Target, the HTH-type transcriptional repressor KstR2 from Burkholderiales: MARTKSENFEDIRATILDVAASLFAKNGFRNTNIIDIGAACNASKSRMYHYFPSKEAMLAEMLSEHVGALVAIASDLVSAPLDPRARLRNFFLAHLKYYYEQRDRHTVLIEDVYHLPDDVRAQVKANEQKLVGFLCALLREINAQKFKDRQAATTHAMLMYGMLNWTYTWYQPTGRLSLETLADQATDMCLHGIV

Starting design, an 85-residue minibinder: SDRGFTAEDFLKEIIKMLRKNGSKEAKELIKILEDAIKSGDYDEFMDSLLEAARNNPDSFFYFAVFNGFQMFQRWGDDDDFFFFS

Co-folded model of the target and the binder:
Amino acid sequence: MARTKSENFEDIRATILDVAASLFAKNGFRNTNIIDIGAACNASKSRMYHYFPSKEAMLAEMLSEHVGALVAIASDLVSAPLDPRARLRNFFLAHLKYYYEQRDRHTVLIEDVYHLPDDVRAQVKANEQKLVGFLCALLREINAQKFKDRQAATTHAMLMYGMLNWTYTWYQPTGRLSLETLADQATDMCLHGIV
Amino acid sequence: SDRGFTAEDFLKEIIKMLRKNGSKEAKELIKILEDAIKSGDYDEFMDSLLEAARNNPDSFFYFAVFNGFQMFQRWGDDDDFFFFS
Repeated sequence: MARTKSENFEDIRATILDVAASLFAKNGFRNTNIIDIGAACNASKSRMYHYFPSKEAMLAEMLSEHVGALVAIASDLVSAPLDPRARLRNFFLAHLKYYYEQRDRHTVLIEDVYHLPDDVRAQVKANEQKLVGFLCALLREINAQKFKDRQAATTHAMLMYGMLNWTYTWYQPTGRLSLETLADQATDMCLHGIV
Repeated sequence: SDRGFTAEDFLKEIIKMLRKNGSKEAKELIKILEDAIKSGDYDEFMDSLLEAARNNPDSFFYFAVFNGFQMFQRWGDDDDFFFFS
């Protein structure tokens, strides 16, 4: 079909990024070279360079897509036609689900973000600031009087993301707690105090 | 970032949140926060949080404050700050 070549190229690129994310998460960005990624993809070094000029380019696209997807998800959730408390819970749940679904990319973001080129690091940081902004806006809907104070809004946002960042270190889907229960607990913690 | 928003201000905001809770854990954490504000020793504060977290393994509360404060300090002071590192 007319678009098969372009679609096949992007499918191969996506596969390479998934393999790269797995190897970076397992071995570290520094300890993984393009030949290692190529071997896991059954591809020569020359063929790998057809898709990506460097492993740094793989890292840049991988992490930009990861945080960009979170921004897109969060944007939809904060404007959903639900009461603000339900949107807060869904905001939290969506992050937890996405971190679990993309745990290799999330691990690489946590451990290897400082290997990004300066301009890409700035773009990732700007997207993270959008996430904080969406959350602060949602908090203002819940309590406009309290959260017009930027310090109050920022503090709550940092505590919520602190909790989210912590779960990747210990969460197992076969354990005692579902992501739904974690999202409920985080919502209660934020709205009724931290317990 | 809001460069006028201090670590002390951040801890005071957490105390405001915790007063609504009323639990024993919230009251214990308020004491840790108040001691940190009085001393200004945030390394000791972080150590106290970590110890409290180990003594309360069913609560994400102390770890949320630990990581949230770490992110806050980095967000305010480091041009390369990221939520996740």

The site is largely helical, with a nonpolar stretch around the target's Met158, Leu159, Met163 and Trp166. The binder initially meets it through helices 1 and 4, an opening strand and an aromatic tail. Below, residues numbered above 100 are the target's and the rest are the binder's. All structures and binding outcomes here are computed predictions, and none has been measured.

What do p.Lys20Gln and p.Ala26Met do to the start, our first working design?

Result: The score is about level, so neither stays. Gln20 removes a positive charge near the target's Lys146 but makes little contact, and Met26 finds no steady partner. Elsewhere, Asp58 loses its salt bridge to Arg176.

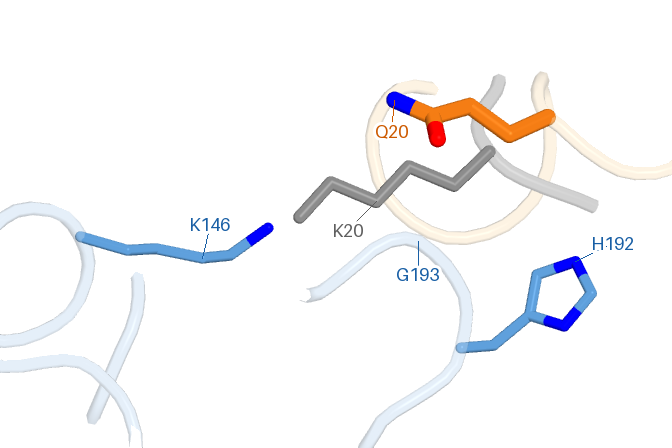
The p.Lys20Gln swap near target Lys146, His192 and Gly193, with the old side chain gray, the new one orange and target residues blue. Each close-up shows one of several predicted models, with close polar atoms joined by dashes; only those that persist from model to model count as bonds in the text.

How does a step with p.Asp9Glu, p.Lys20Arg and p.Asp80Tyr compare?

Result: Predicted binding is essentially unchanged, and the working design stands. In the tail, Tyr80 gives up aspartate's salt bridge to Arg121 and rests against Tyr114, possibly an even trade. Glu9 and Arg20 only graze the target.

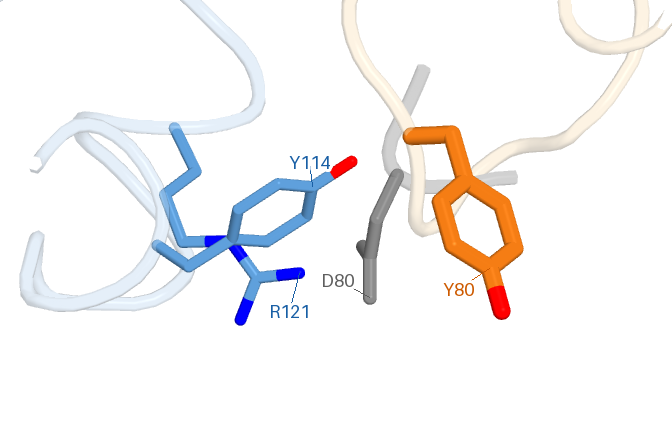
The p.Asp80Tyr swap beside target Tyr114 and Arg121.

What follows from p.Ala26Asp and p.Asp58Leu?

Result: The variant is expected to be a weaker binder and is dropped. It has no reliable placement on the target. Leucine cannot form the Arg176 salt bridge, but the first step loses that bridge without net cost, so a new charge near nonpolar Ile194 and Val195 may matter too.

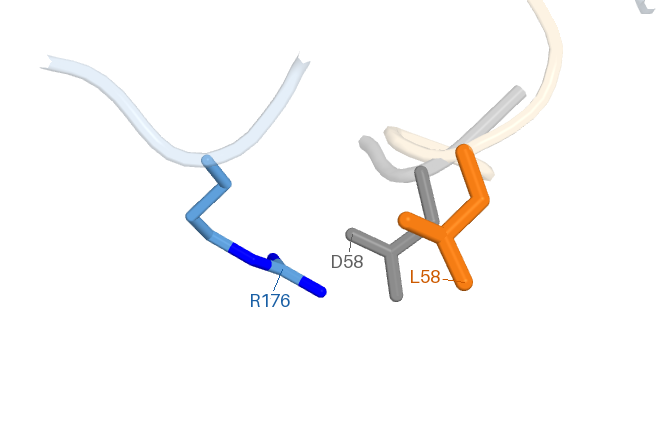
The p.Asp58Leu swap near target Arg176, overlaid on the earlier pose.

What about p.Asp9Tyr, p.Ser23Leu and p.Phe63Met?

Result: The score hardly differs, and the start remains. Tyr9 adds hydrogen bonds to Asp149 and the backbone of Ala152, while Met63 loses phenylalanine's contact with Trp166 and Leu23 only brushes Met189. Gains and losses may cancel.

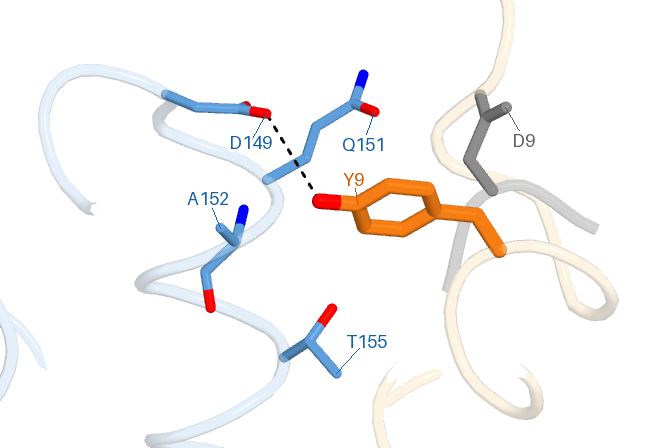
The p.Asp9Tyr swap among target Asp149, Gln151, Ala152 and Thr155.

Where do p.Phe5Met, p.Ala64Gly and p.Phe83Tyr lead?

Result: Expected binding is much the same, so none is kept. The binder shifts, with Met5 preserving the contacts with Gln151 and Thr154. Gly64 and Tyr83 lose their predecessors' packing, perhaps offset by Val65 reaching Leu159 and Phe72 reaching Met158.

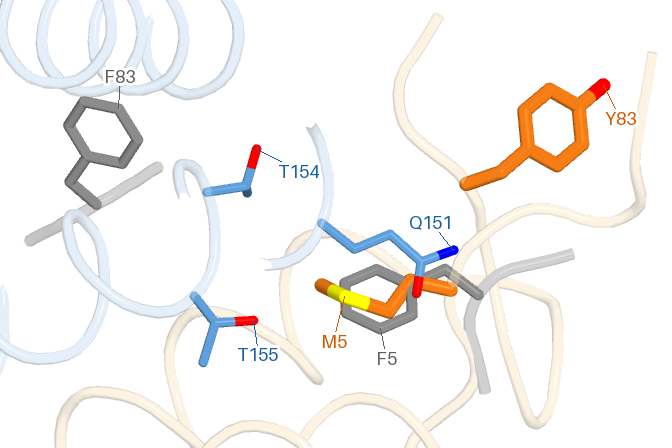
The p.Phe83Tyr and p.Phe5Met swaps with target Gln151, Thr154 and Thr155, the old binder overlaid on the new pose.

How does the design fare with p.Ser59Phe, p.Trp75Leu, p.Phe84Trp and p.Ser85Gln?

Result: It is superior by the score and becomes the working design. The pose moves: Leu75 in helix 4 lies against Lys125, Glu128, Gln129 and Met158, while Arg74 and Asp77 form salt bridges to Glu128 and Lys125. Trp84 gives up phenylalanine's packing, Gln85 makes a backbone hydrogen bond to Arg140, and Phe59 has no steady contact. The reseated helix may explain the gain.

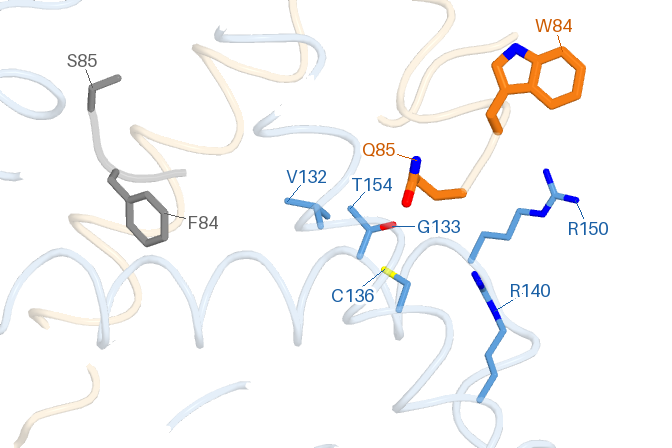
The p.Phe84Trp and p.Ser85Gln swaps near target Arg140, Arg150 and Thr154, the old binder overlaid on the new pose.

What happens with p.Phe60His and p.Val65Ile in helix 4?

Result: This is expected to be a far weaker binder and is set aside. No dependable pose emerges. Histidine is more polar than the ring that lay against Met189, and isoleucine adds bulk near Leu159; either could be responsible.

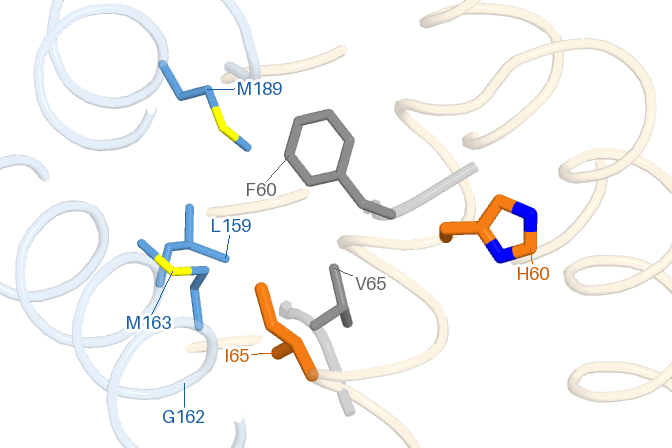
The p.Val65Ile and p.Phe60His swaps near target Leu159, Met163 and Met189.

What is the effect of p.Arg74Lys and p.Phe83Leu?

Result: The pair is far inferior by the score and is discarded. Lys74 keeps the charge but loses both the Glu128 salt bridge and the Tyr114 contact. Leu83 gains packing around Val132 and Tyr161, yet the binder shifts, and Phe5 and Phe10 lose Thr154 and Met158 respectively. New tail contacts apparently cannot compensate.

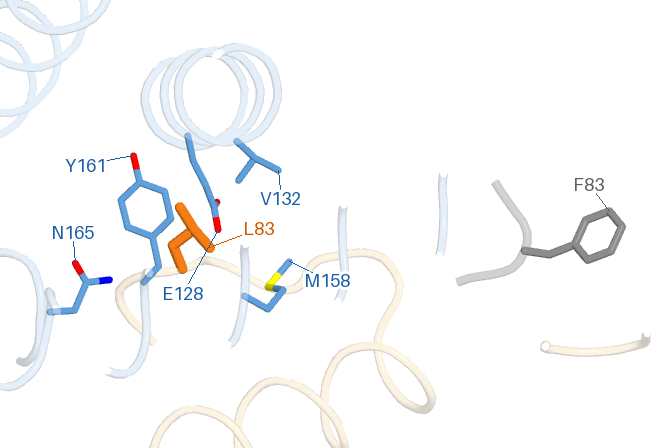
The p.Phe83Leu swap among target Glu128, Val132 and Tyr161, the old binder overlaid on the new pose.

What comes of p.Ala64Ser and p.Val65Tyr?

Result: A much weaker binder is expected, and neither swap stays. The pose becomes uncertain. Serine brings a hydroxyl to where alanine touched nonpolar Met163, and tyrosine may be too large beside Leu159.

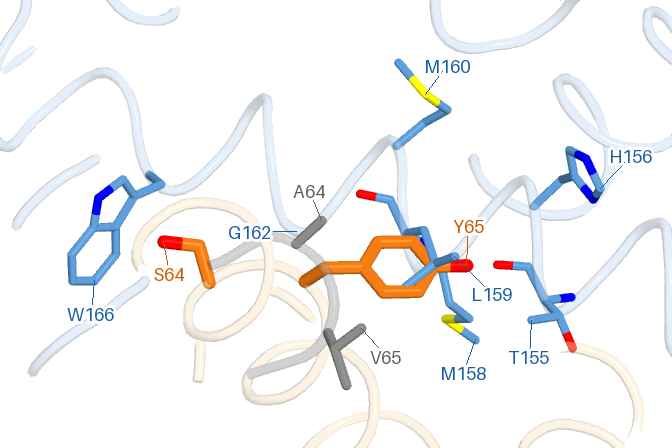
The p.Ala64Ser and p.Val65Tyr swaps near target Leu159, Gly162 and Trp166, overlaid on the earlier pose.

How do p.Phe60Val and p.Asn67Arg perform?

Result: By the score they are greatly inferior, so the working design holds. No convincing pose is found. Valine may fall short of Met189, while arginine puts a long, charged chain where asparagine fitted against Gly162 and Trp166.

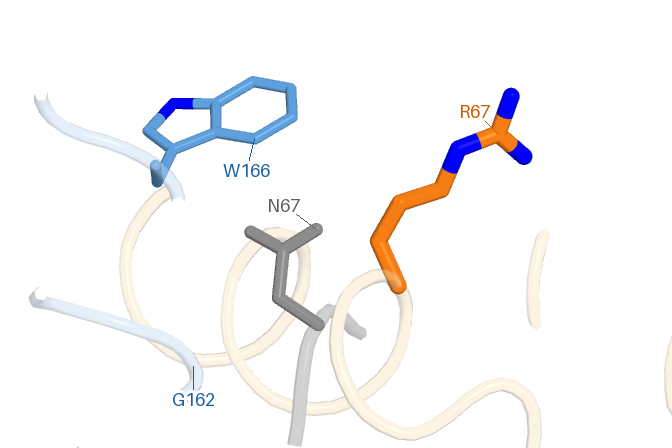
The p.Asn67Arg swap by target Gly162 and Trp166, overlaid on the earlier pose.

What do p.Asp9Glu, p.Glu13Gln and p.Met17Ile do in helix 1?

Result: The variant is expected to be a stronger binder, and all three carry forward. Glu9 now hydrogen-bonds to Gln151. Gln13 still touches Gln151 and Thr155 but removes a negative charge near Asp149, plausibly easing repulsion. Ile17 settles against His156 and Ile194, giving up methionine's other contacts.

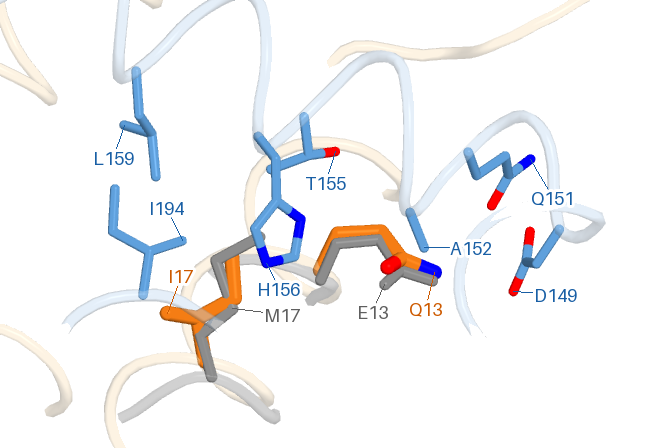
The p.Met17Ile and p.Glu13Gln swaps near target Asp149, Gln151, His156 and Ile194.

What changes with p.Phe63Gly and p.Arg74Phe?

Result: This step is superior by the score and supplies the new working design. Phe74 gives up the Glu128 salt bridge but spreads across Val113, Tyr114, Arg121, Lys125 and Glu128; long charged side chains have nonpolar stems on which a ring can rest. Removing the ring at 63 seems to make room for Leu50, Ala53 and Phe66 to meet Trp166. Neither swap is tested alone.

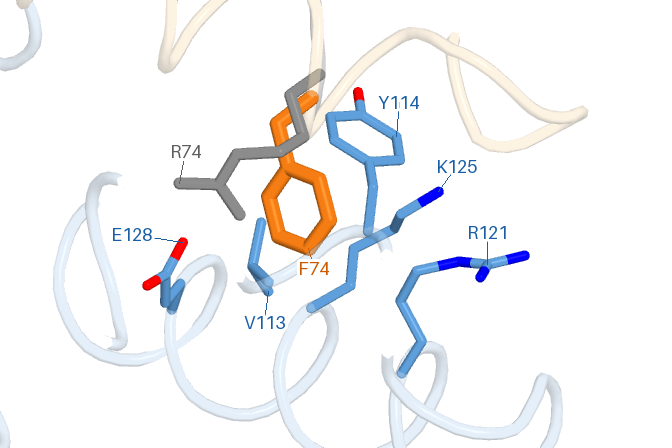
The p.Arg74Phe swap among target Val113, Tyr114, Arg121, Lys125 and Glu128.

What about combining p.Asn67Met, p.Gly68Ala and p.Asp80Gly?

Result: A stronger binder is expected, and all three are kept. Met67 loses a hydrogen bond to the backbone of Trp166, but retains the packing on Gly162, Asn165 and Trp166 and extends it to Tyr168. Ala68 adds a methyl against Met158 and Leu159, and alanine generally steadies helices. Position 80 has no steady contact before or after.

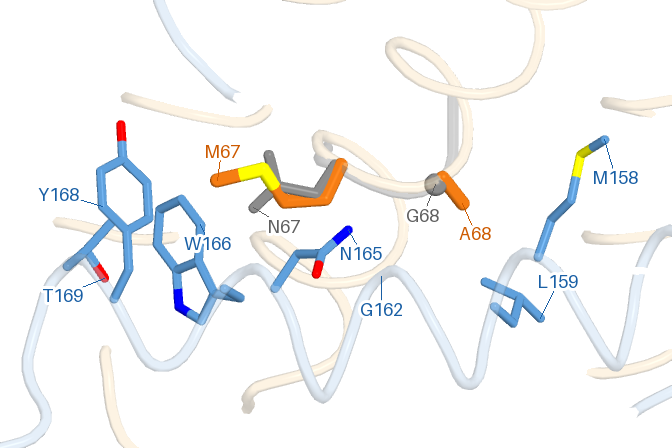
The p.Asn67Met and p.Gly68Ala swaps near target Met158, Leu159, Trp166 and Tyr168.

How do p.Ile17Val, p.Met67Leu, p.Gln73Tyr and p.Gln85Asn compare?

Result: Together they are far inferior by the score and are left behind. Val17 loses His156, Leu159 and Ile194, and Leu67 keeps only Trp166, suggesting that both lack the necessary reach. Tyr73 and Asn85 find no steady partners.

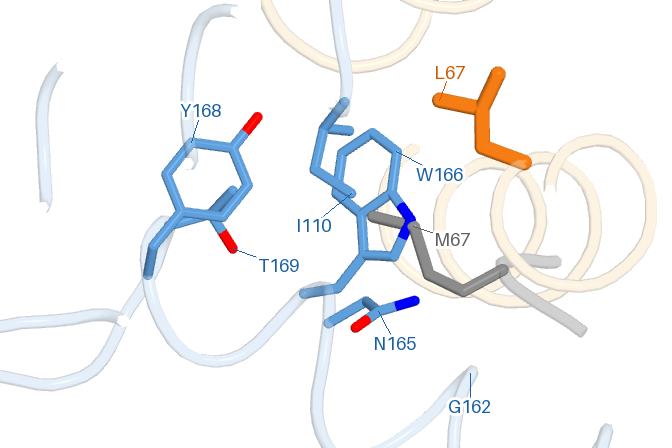
The p.Met67Leu swap near target Gly162, Asn165, Trp166 and Tyr168.

What follows from p.Phe5Ser, p.Phe10Met and p.Phe74Glu?

Result: The design is expected to be a far weaker binder and is not adopted. Its placement is unreliable. Three rings disappear together, from Gln151 and Thr154, from Thr155 and Met158, and from the Tyr114 patch. Glu74 may also repel Glu128.

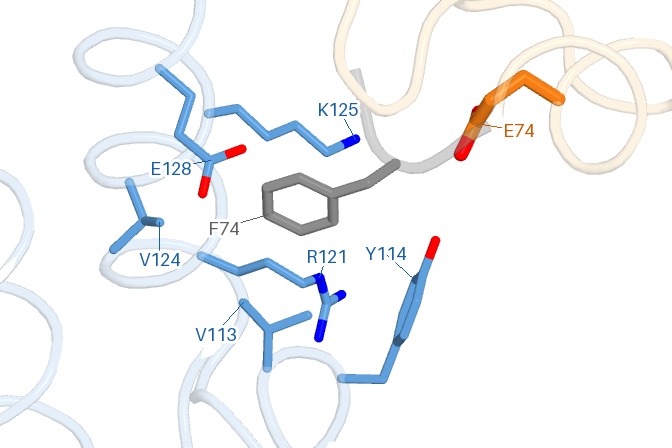
The p.Phe74Glu swap near target Tyr114, Lys125 and Glu128, overlaid on the earlier pose.

Where do p.Gln13Asn, p.Phe74Tyr, p.Leu75Val and p.Phe83Leu lead?

Result: The variant is inferior by the score, so the working design stays. Tyr74 hydrogen-bonds to the backbone of Arg121 and Lys125 but loses Val124. The shorter Asn13 and Val75 lose packing on Gln151 and Lys125 respectively. Leu83 reaches Thr154 as Trp84 leaves it. Lost packing may outweigh the added bonds.

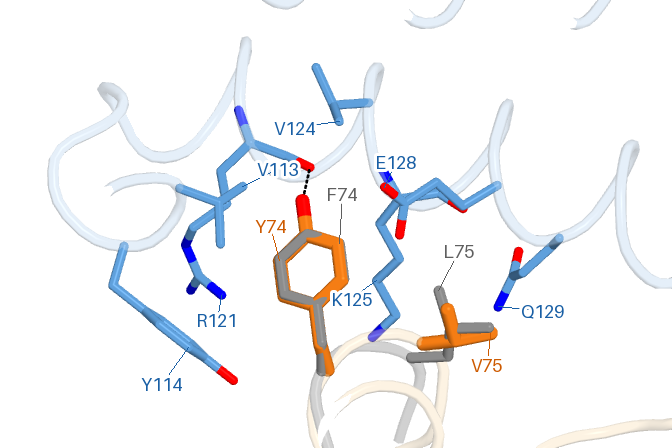
The p.Phe74Tyr and p.Leu75Val swaps near target Arg121, Val124, Lys125 and Gln129.

The best design overall comes from the step with p.Asn67Met, p.Gly68Ala and p.Asp80Gly. It is far superior to the start by the score and has a confidently predicted interface.

Final design: SDRGFTAEEFLKQIIKILRKNGSKEAKELIKILEDAIKSGDYDEFMDSLLEAARNNPDFFFYGAVFMAFQMFQFLGDDDGFFFWQ

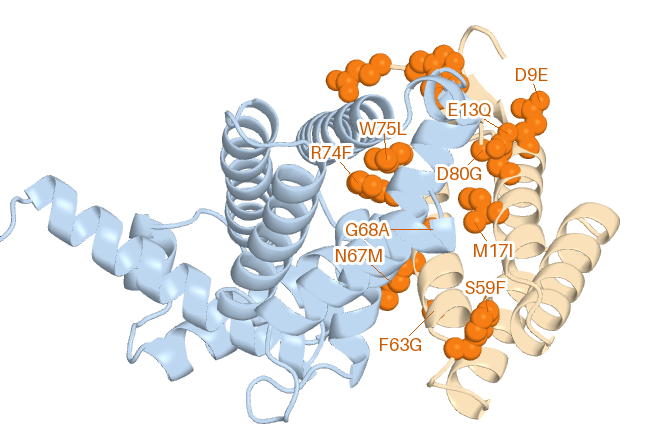
The final complex, with the target pale blue, the binder pale orange and side chains that differ from the start as orange spheres.

What does this target want from a binder?

The predictions favor a mostly nonpolar helix 4: Phe60 and Phe61 against Met163, small alanines at 64 and 68, long methionines at 67 and 71, a phenylalanine at 74 across the Tyr114 patch, and leucine at 75. A small residue at 63 appears to let helix 3 reach Trp166. Alongside, they favor rings at 5 and 10, neutral glutamine at 13 and isoleucine at 17, with Phe82 and Trp84 covering Thr154.

They disfavor variants that put polar groups at 60 or 64, extra bulk at 65, charge at 67, lysine or glutamate at 74, or shorter branched chains at 17, 67 and 75. Because swaps always come in groups, each of these preferences is an inference.